Editing an antibody Fv against a Nitrosomonadales Hpt domain-containing protein

The target was an Hpt domain-containing protein from Nitrosomonadales.

Target sequence: MIDANTEGLRENGRQTSATAPVDVNVLKKLVGDDEAMIRELLHEFRLSSSGIAAELRAACAAGQATAAGALAHKLKSPARSVGALALGELCEKMEKAGKAGDTATLTMLLAGFELELAGVERFLEGRLS

Starting Fv, numbered sequentially along each chain: VH: QVQLVQSGAEVKKPGASVKVSCKASGYTLTGYYLSWVRQAPGQGLEWMGVIFRSGSAWYAQKLQGRVTMTTDTSTSTAYMELRSLRSDDTAVYYCAREDTRGLDVWGQGTTVTVSS VL: DIQMTQSPSSLSASVGDRVTITCRASEDIYKLLSWYQQKPGKAPKLLIYAASILHTGVPSRFSGSGSGTDFTLTISSLQPEDFATYYCQQNLFRVTFGQGTKLEIK

In silico complex, binder last:
Amino acid sequence: MIDANTEGLRENGRQTSATAPVDVNVLKKLVGDDEAMIRELLHEFRLSSSGIAAELRAACAAGQATAAGALAHKLKSPARSVGALALGELCEKMEKAGKAGDTATLTMLLAGFELELAGVERFLEGRLS
Amino acid sequence: QVQLVQSGAEVKKPGASVKVSCKASGYTLTGYYLSWVRQAPGQGLEWMGVIFRSGSAWYAQKLQGRVTMTTDTSTSTAYMELRSLRSDDTAVYYCAREDTRGLDVWGQGTTVTVSS
Amino acid sequence: DIQMTQSPSSLSASVGDRVTITCRASEDIYKLLSWYQQKPGKAPKLLIYAASILHTGVPSRFSGSGSGTDFTLTISSLQPEDFATYYCQQNLFRVTFGQGTKLEIK
């Protein structure tokens, strides 16, 4: 079932379809044009986001709304810091749904989160290889 | 050996449904994404959707409402069901494993023919 | 959706020729482009990912280049087994394929 919440989520989750999953200019504003540092920070994010996402999937599958919200919170700031802004927005929505105990909304948001995370993972594979 | 083996050819009438299976071996199904891609006779490849590691799915916009993609982890098998079949759904249907590099392992294809 | 346009739609070439196939995206896709080879009656096979990186087992005569909207696949010295249809694919947002380029023996 696709409803207005799913369409709103997509609109809120990404400002435009052409926007990169990771806006590296965000890191450049934080650390300058230091390519070695940028690559190190992106690599650290790649590892941490993979681990947090695995736990988030497990929490959602187990119906553990509070745990899922906490994991989304844990990923939110790192995502925003490296320029994965759409992913960060989804994390905020999932955090809010988790705090409300709203497992139905968490399940709906998880599909959009997976789509955005896949784009981030593909971008990082190409950027860091 | 990593492989994807699909169910056999199907002949269907308009309005019916078809459910194609895709059995994975040599790897853990939930460790990768799984996409479904179809190809009408003489035509190019058309992406239908993806099953994420969580079991959630995301579908091509033109197929929304008609397609369901699922997995059964106990049998290492993925399924694609297409409902309300039309003659222009006649195609070869592929499942393909996806990681960050692309669709690196493909099933052999399942021919679905929709005719009155 | 992001539209992918390949050129040419078909071409004839001889063994030993250098062949170039182009792919243009309707929007900036960075380096998020893959190339596939498909022979009649067979499933596609991944050749190149991230615009320029050869997939495991792909011969070095294949190469890819480009970023942004313009991409190329080059076969430096065409072999008999390279006659096939080639597809580009973007995976920035909701995978889309180019319409294909059929490479035929001259």
């Amino acid at each position: 079932m696709i409803d207005a919440n799913t369409e709103g989520l997509r609109e809120n989750g990404r400002q435009t379809s052409a926007t990169a999953p990771v806006d590296v200019n965000v890191l450049k504003k934080l650390v300058g044009d230091d390519e070695a540092m940028i690559r190190e920070l992106l690599h650290e994010f790649r590892l941490s986001s993979s681990g947090i996402a695995a736990e988030l999937r497990a929490a959602c599958a187990a119906g553990q709304a509070t745990a899922a919200g906490a994991l989304a919170h844990k990923l939110k700031s790192p995502a925003r810091s490296v320029g994965a802004l759409a992913l960060g927005e989804l994390c905020e929505k999932m955090e809010k749904a988790g705090k409300a105990g709203d497992t139905a909304t968490l399940t709906m948001l998880l599909a959009g989160f997976e789509l955005e995370l896949a784009g981030v993972e593909r971008f990082l594979e190409g950027r860091l290889s | 050996q990593v492989q994807l083996v699909q169910s056999g050819a199907e002949v269907k009438k308009p309005g019916a449904s078809v459910k194609v299976s895709c059995k994975a071996s040599g790897y853990t199904l939930t460790g990768y994404y799984l996409s479904w891609v179809r190809q009408a006779p003489g035509q190019g490849l058309e992406w239908m959707g993806v099953i994420f590691r969580s079991g959630s799915a995301w579908y091509a916009q033109k197929l929304q409402g008609r397609v369901t993609m699922t997995t059964d982890t106990s049998t290492s098998t993925a399924y694609m069901e297409l409902r309300s079949l039309r003659s222009d759904d006649t195609a070869v249907y592929y499942c393909a494993r996806e990681d960050t590099r692309g669709l690196d392992v493909w099933g052999q294809g399942t021919t679905v023919t929709v005719s009155s | 959706d992001i539209q992918m346009t390949q050129s040419p739609s078909s071409l004839s070439a001889s063994v030993g020729d250098r062949v170039t196939i182009t792919c243009r995206a309707s929007e900036d896709i960075y380096k998020l482009l893959s190339w596939y080879q498909q022979k009649p009656g067979k499933a596609p096979k991944l050749l190149i990912y991230a615009a320029s990186i050869l997939h495991t087992g792909v011969p070095s005569r294949f190469s890819g280049s480009g970023s942004g909207t313009d991409f190329t696949l080059t076969i430096s010295s065409l072999q008999p087994e390279d006659f096939a249809t080639y597809y580009c694919q973007q995976n920035l947002f909701r995978v889309t394929f180019g319409q294909g380029t059929k490479l035929e023996i001259k």

All structures and outcomes here were predicted by a model, and none came from an experiment.

The first design changed heavy-chain Arg101 to Ser and was predicted to bind better, so it became the reference. The arginine had formed a salt bridge with target Glu125, which the serine only grazed, and light-chain Glu27 also lost its hydrogen bond to target Ser17. These losses did not explain the gain, but they suggested that the bridge was dispensable.

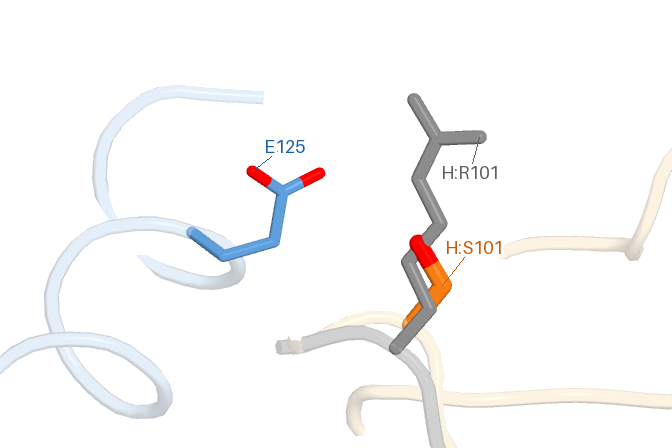
Heavy-chain Arg101 to Ser beside target Glu125, with the old side chain gray, the new one orange and the target blue. Here and below, any dashes link polar atoms that lie close in one sampled model; only those that persist from model to model count as bonds in the text.

With heavy-chain Asp99 to Asn, computed binding went down sharply. The aspartate had made no lasting contact with the target, yet the edited Fv could not be placed reliably. Its charge may have helped shape the third heavy-chain binding loop, although the contacts offered no explanation.

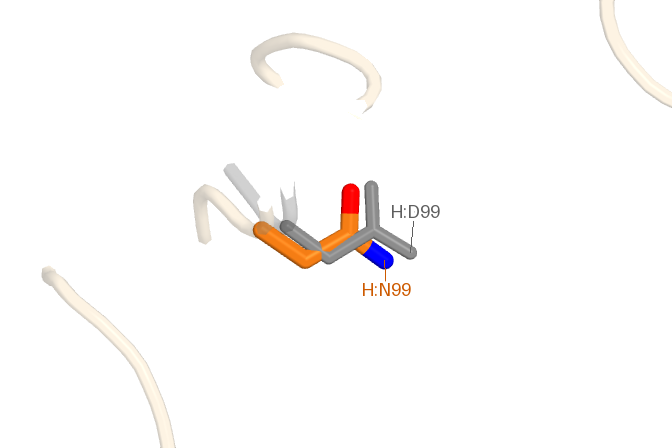
Heavy-chain Asp99 to Asn, with no target residue near enough to draw.

Heavy-chain Glu98 to Asn and Ser101 to Asn together were predicted to impair binding greatly. Glu98 had formed a salt bridge with target Arg122, while Ser101 had hardly reached target Glu125. No dependable binding arrangement emerged. Loss of the charge pair was a plausible cause, but neither edit was tested alone.

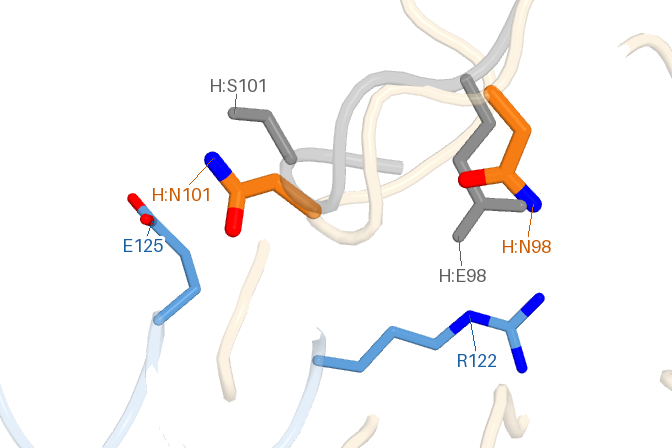
Heavy-chain Glu98 to Asn and Ser101 to Asn, laid onto the earlier pose near target Arg122 and Glu125.

Light-chain Asn91 to Arg and Phe93 to Arg made the modelled interaction stronger, and both were carried forward. Phe93 had rested against target Gln15 and Leu115. In a shifted pose, Arg93 kept the Leu115 contact, formed a salt bridge with target Glu116, hydrogen-bonded to target Thr19 and made a backbone hydrogen bond with target Arg122. Arg91 preserved the asparagine's packing and backbone hydrogen bond with Arg122, despite bringing like charges together. The new polar contacts at position 93 offered a likely explanation, though the two edits were not separated.

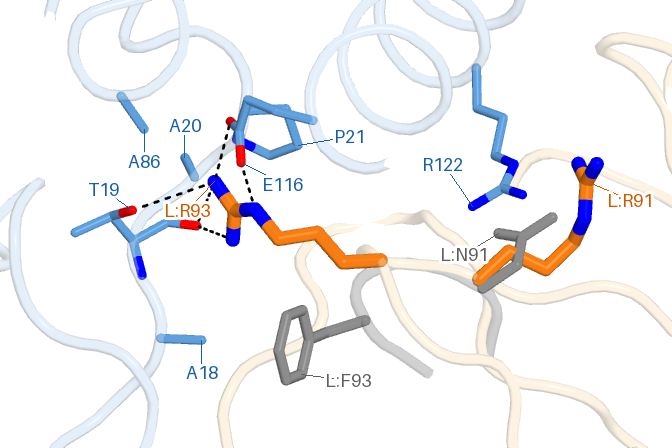
Light-chain Asn91 to Arg and Phe93 to Arg among target residues including Thr19, Glu116 and Arg122.

A design with heavy-chain Trp58 to Tyr was predicted to bind far worse. The tryptophan had lain against target Ala111 and Leu115, and with tyrosine the position of the Fv became uncertain. The smaller, more polar side chain probably covered this nonpolar stretch of helix less well.

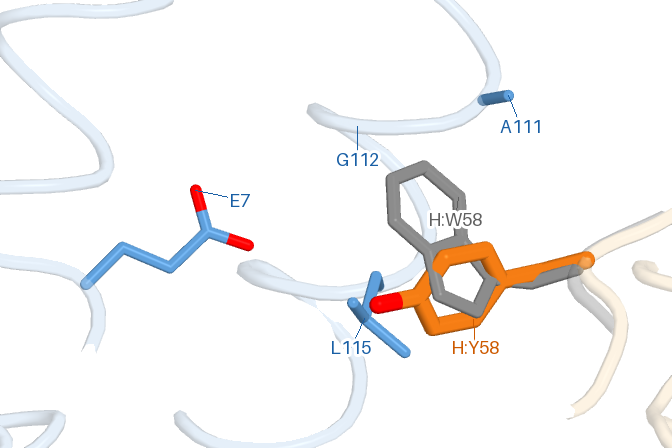
Heavy-chain Trp58 to Tyr, overlaid on the earlier pose by target Ala111, Gly112 and Leu115.

Next came heavy-chain Ser56 to Asp with Thr100 to Val, and computed binding fell steeply. Ser56 had touched target Ala111, and Thr100 had sat against target Glu121 and Glu125. The model found no convincing complex afterward. Either a charge beside the alanine or the loss of a hydroxyl beside the glutamates could have been responsible.

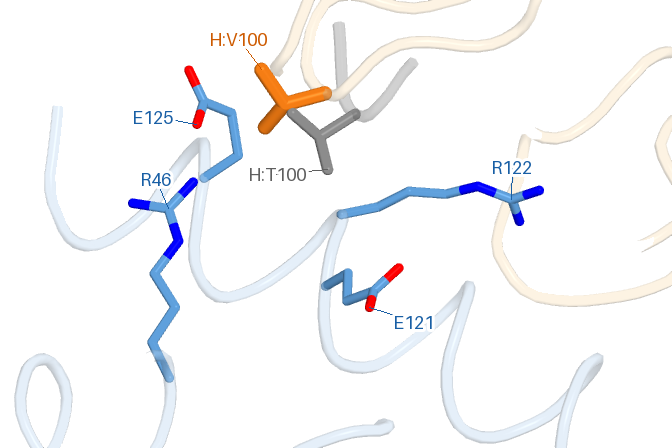
Heavy-chain Thr100 to Val, laid onto the earlier pose near target Glu121, Arg122 and Glu125.

The modelled interaction got much weaker with heavy-chain Tyr33 to Glu and Arg53 to Asp. Tyr33 had touched target Ala118 and hydrogen-bonded to target Glu121, while Arg53 had leaned on target Arg57 and formed a salt bridge with Glu121. The edited Fv had no reliable placement. Putting two acids near that glutamate may have replaced attraction with repulsion.

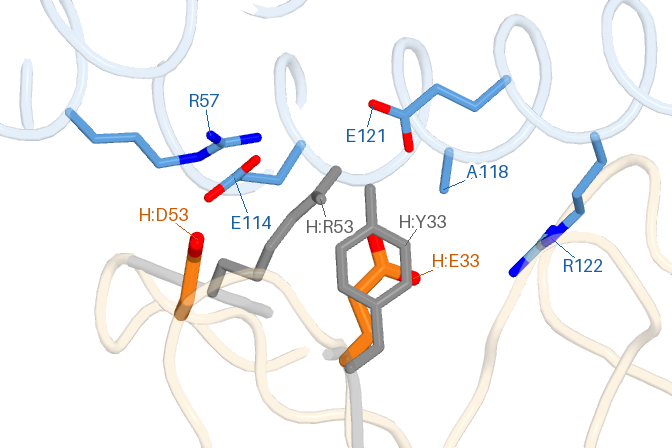
Heavy-chain Tyr33 to Glu and Arg53 to Asp, overlaid on the earlier pose near target Arg57, Ala118 and Glu121.

Light-chain Leu32 to Gly left computed binding about the same, and the reference kept its leucine. Glycine gave up the packing against target Pro21, Arg122 and Phe123. Meanwhile, light-chain Glu27 settled against target Ala18, and light-chain Arg93 traded its contact with target Leu115 for one with Pro21. These adjustments may have compensated for the missing side chain.

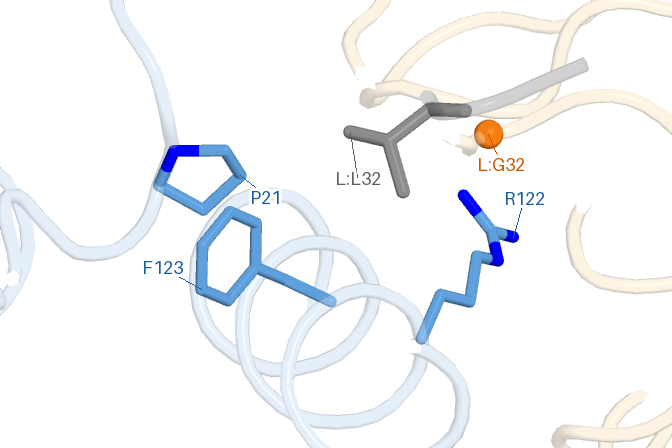
Light-chain Leu32 to Gly beside target Pro21, Arg122 and Phe123.

Pairing heavy-chain Arg53 to Thr with Glu98 to Ile was predicted to impair binding severely. The old residues had formed salt bridges with target Glu121 and Arg122, respectively, and the new design lacked a trustworthy pose. Neutral side chains presumably could not replace those pairings, although the share of each edit remained unknown.

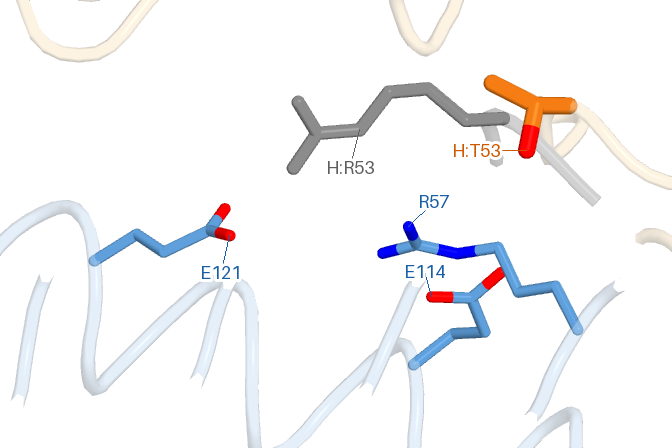
Heavy-chain Arg53 to Thr, laid onto the earlier pose by target Arg57, Glu114 and Glu121.

Heavy-chain Phe52 to Tyr was predicted to improve binding and entered the reference. The ring stayed against target Glu114 and Leu115 and now also reached target Ala118, while heavy-chain Trp58 gained a hydrogen bond to the backbone of target Ala111. The added hydroxyl appeared to extend the fit along the helix without disturbing the aromatic packing.

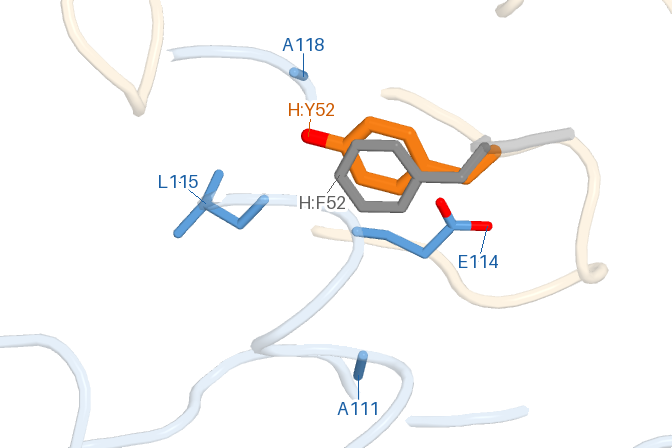
Heavy-chain Phe52 to Tyr with target Ala111, Glu114, Leu115 and Ala118.

The following design combined heavy-chain Tyr33 to Ser with the reversal of Tyr52 to Phe, and computed binding went up, making it the reference. Ser33 kept neither the packing against target Ala118 nor the hydrogen bond to target Glu121. Position 52 also lost Ala118, heavy-chain Trp58 lost its new hydrogen bond, and heavy-chain Ser54 stopped packing against target Glu114. The contacts therefore did not account for the result. However, only Ser33 distinguished this design from the reference that preceded Tyr52, which implied that serine was preferable to tyrosine at position 33 alongside Phe52.

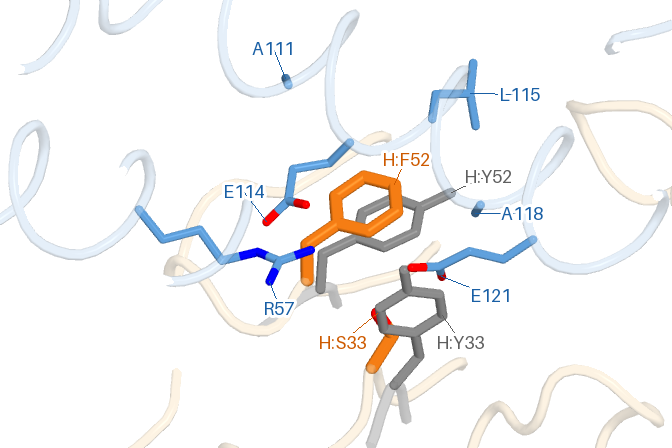
Heavy-chain Tyr33 to Ser and Tyr52 to Phe near target Glu114, Leu115, Ala118 and Glu121.

Heavy-chain Arg53 to Lys with light-chain Leu32 to Ile left the modelled interaction essentially unchanged, and neither edit was kept. Lysine still lay against target Arg57 but lacked the salt bridge to target Glu121. Isoleucine held target Arg122 and Phe123 but released Pro21. Light-chain Tyr30 picked up Phe123, and light-chain Arg93 gained a hydrogen bond to the backbone of target Ser17 while losing its packing against target Glu116 and its backbone bond with Arg122. The Glu121 bridge itself thus seemed inessential in this setting.

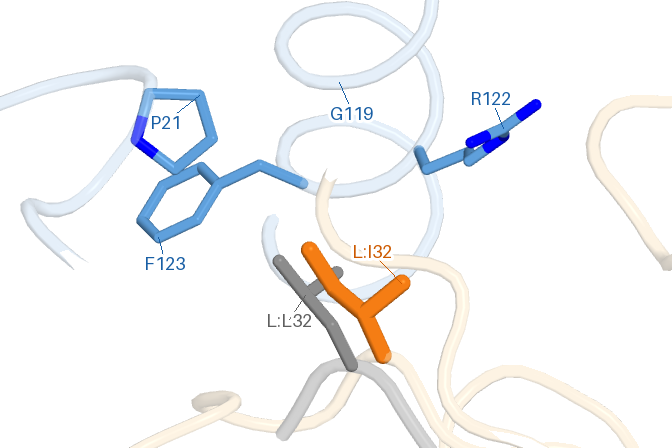
Light-chain Leu32 to Ile beside target Pro21, Gly119, Arg122 and Phe123.

Heavy-chain Arg53 to Asn, made alone, sent computed binding far down. The pose moved, the bridge to target Glu121 was gone, and asparagine only skimmed target Arg57 and Glu114. Lysine had been tolerated, whereas designs containing aspartate or threonine had fared badly, so the position appeared to need a long, positive side chain despite the nearby target arginine.

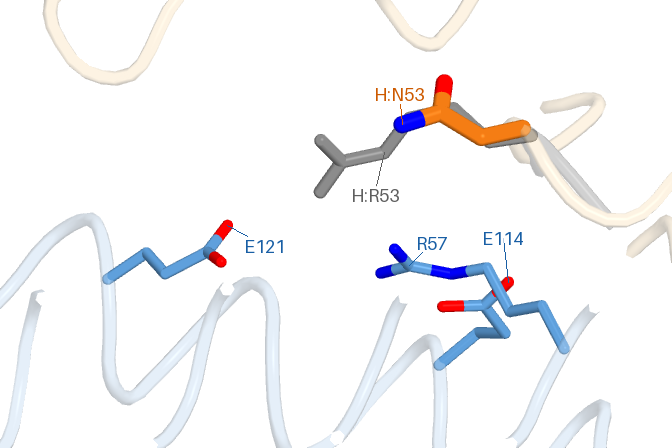
Heavy-chain Arg53 to Asn with target Arg57, Glu114 and Glu121.

The design carrying light-chain Arg94 to Leu was predicted to bind much worse. Leucine touched target Leu115 just as arginine had, but neighboring light-chain Arg93 lost its salt bridge and packing with target Glu116 and its hydrogen bond to the backbone of target Thr19. Arg94 may have served mainly to hold the loop in a shape that positioned Arg93.

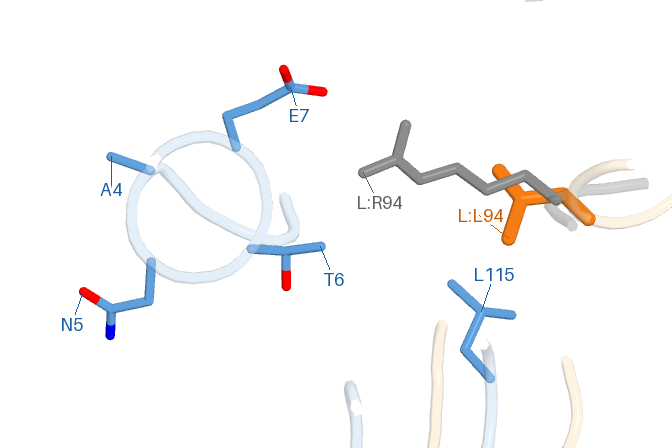
Light-chain Arg94 to Leu near target Asn5, Glu7 and Leu115.

After heavy-chain Ser54 to Asn and light-chain Tyr30 to Phe, the modelled interaction got far weaker. Ser54 had hydrogen-bonded to target Glu114 while fitting against target Arg57 and Leu110. Tyr30 had lain along target Ala18, Thr19 and Ala20, hydrogen-bonding to the alanines' backbone. The new complex could not be modelled with confidence. Crowding by asparagine, loss of the tyrosine hydroxyl, or both may have caused the drop.

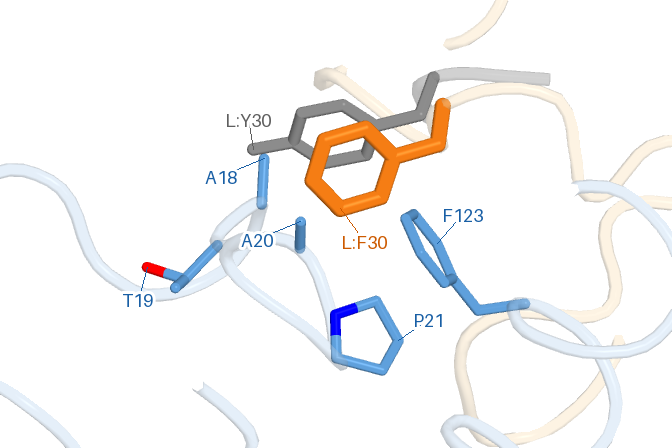
Light-chain Tyr30 to Phe, overlaid on the earlier pose along target Ala18, Thr19, Ala20 and Pro21.

Heavy-chain Phe52 to Pro was predicted to impair binding greatly. The phenyl ring had covered target Glu114 and Leu115, and no well-defined arrangement remained without it. Unlike tyrosine, proline offered no aromatic surface, and its constrained backbone may also have distorted the loop.

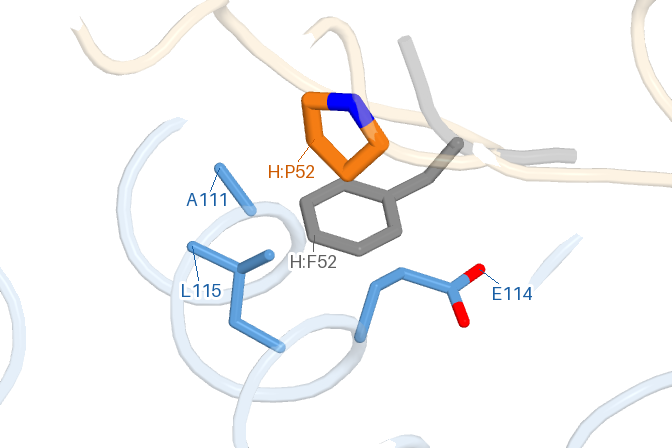
Heavy-chain Phe52 to Pro beside target Ala111, Glu114 and Leu115.

The best design overall was the one that introduced heavy-chain Ser33 and restored Phe52. It carried heavy-chain Tyr33 to Ser and Arg101 to Ser, plus light-chain Asn91 to Arg and Phe93 to Arg. It was predicted to bind far better than the starting Fv, with a confidently modelled interface.

Final sequence: VH: QVQLVQSGAEVKKPGASVKVSCKASGYTLTGYSLSWVRQAPGQGLEWMGVIFRSGSAWYAQKLQGRVTMTTDTSTSTAYMELRSLRSDDTAVYYCAREDTSGLDVWGQGTTVTVSS VL: DIQMTQSPSSLSASVGDRVTITCRASEDIYKLLSWYQQKPGKAPKLLIYAASILHTGVPSRFSGSGSGTDFTLTISSLQPEDFATYYCQQRLRRVTFGQGTKLEIK

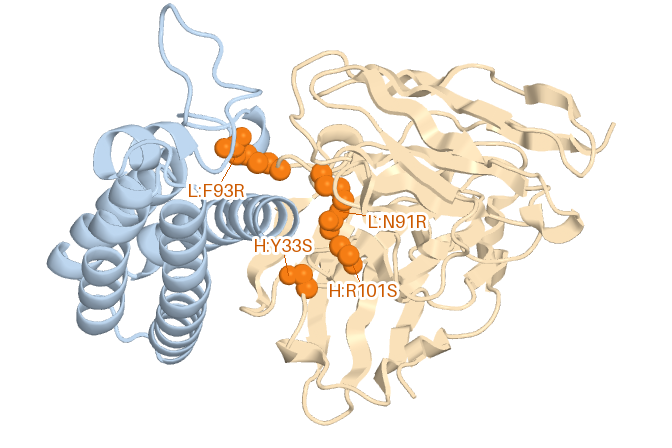
The whole final complex, with the target pale blue, the binder pale orange and side chains that differ from the start as orange spheres.

The predictions favored a binder that covered the target helix around Ala111 and Leu115 with aromatic rings, using tryptophan at heavy-chain 58 and phenylalanine or tyrosine at heavy-chain 52. Around that patch they favored complementary charges: a long, basic residue at heavy-chain 53 near target Glu121 and, judging from paired edits, heavy-chain Glu98 facing target Arg122 and light-chain Arg93 facing target Glu116, accompanied by Arg91. Heavy-chain Ser54 and light-chain Tyr30, tested only together, supplied hydrogen bonds to target Glu114 and the target loop around Ala20.

Serine sufficed at heavy-chain 33 and 101, and light-chain 32 tolerated change. The predictions disfavored shrinking the aromatic cover, placing acids at heavy-chain 33 and 53 together, and removing the charges of heavy-chain Asp99 or light-chain Arg94, both of which mattered more than their direct contacts suggested.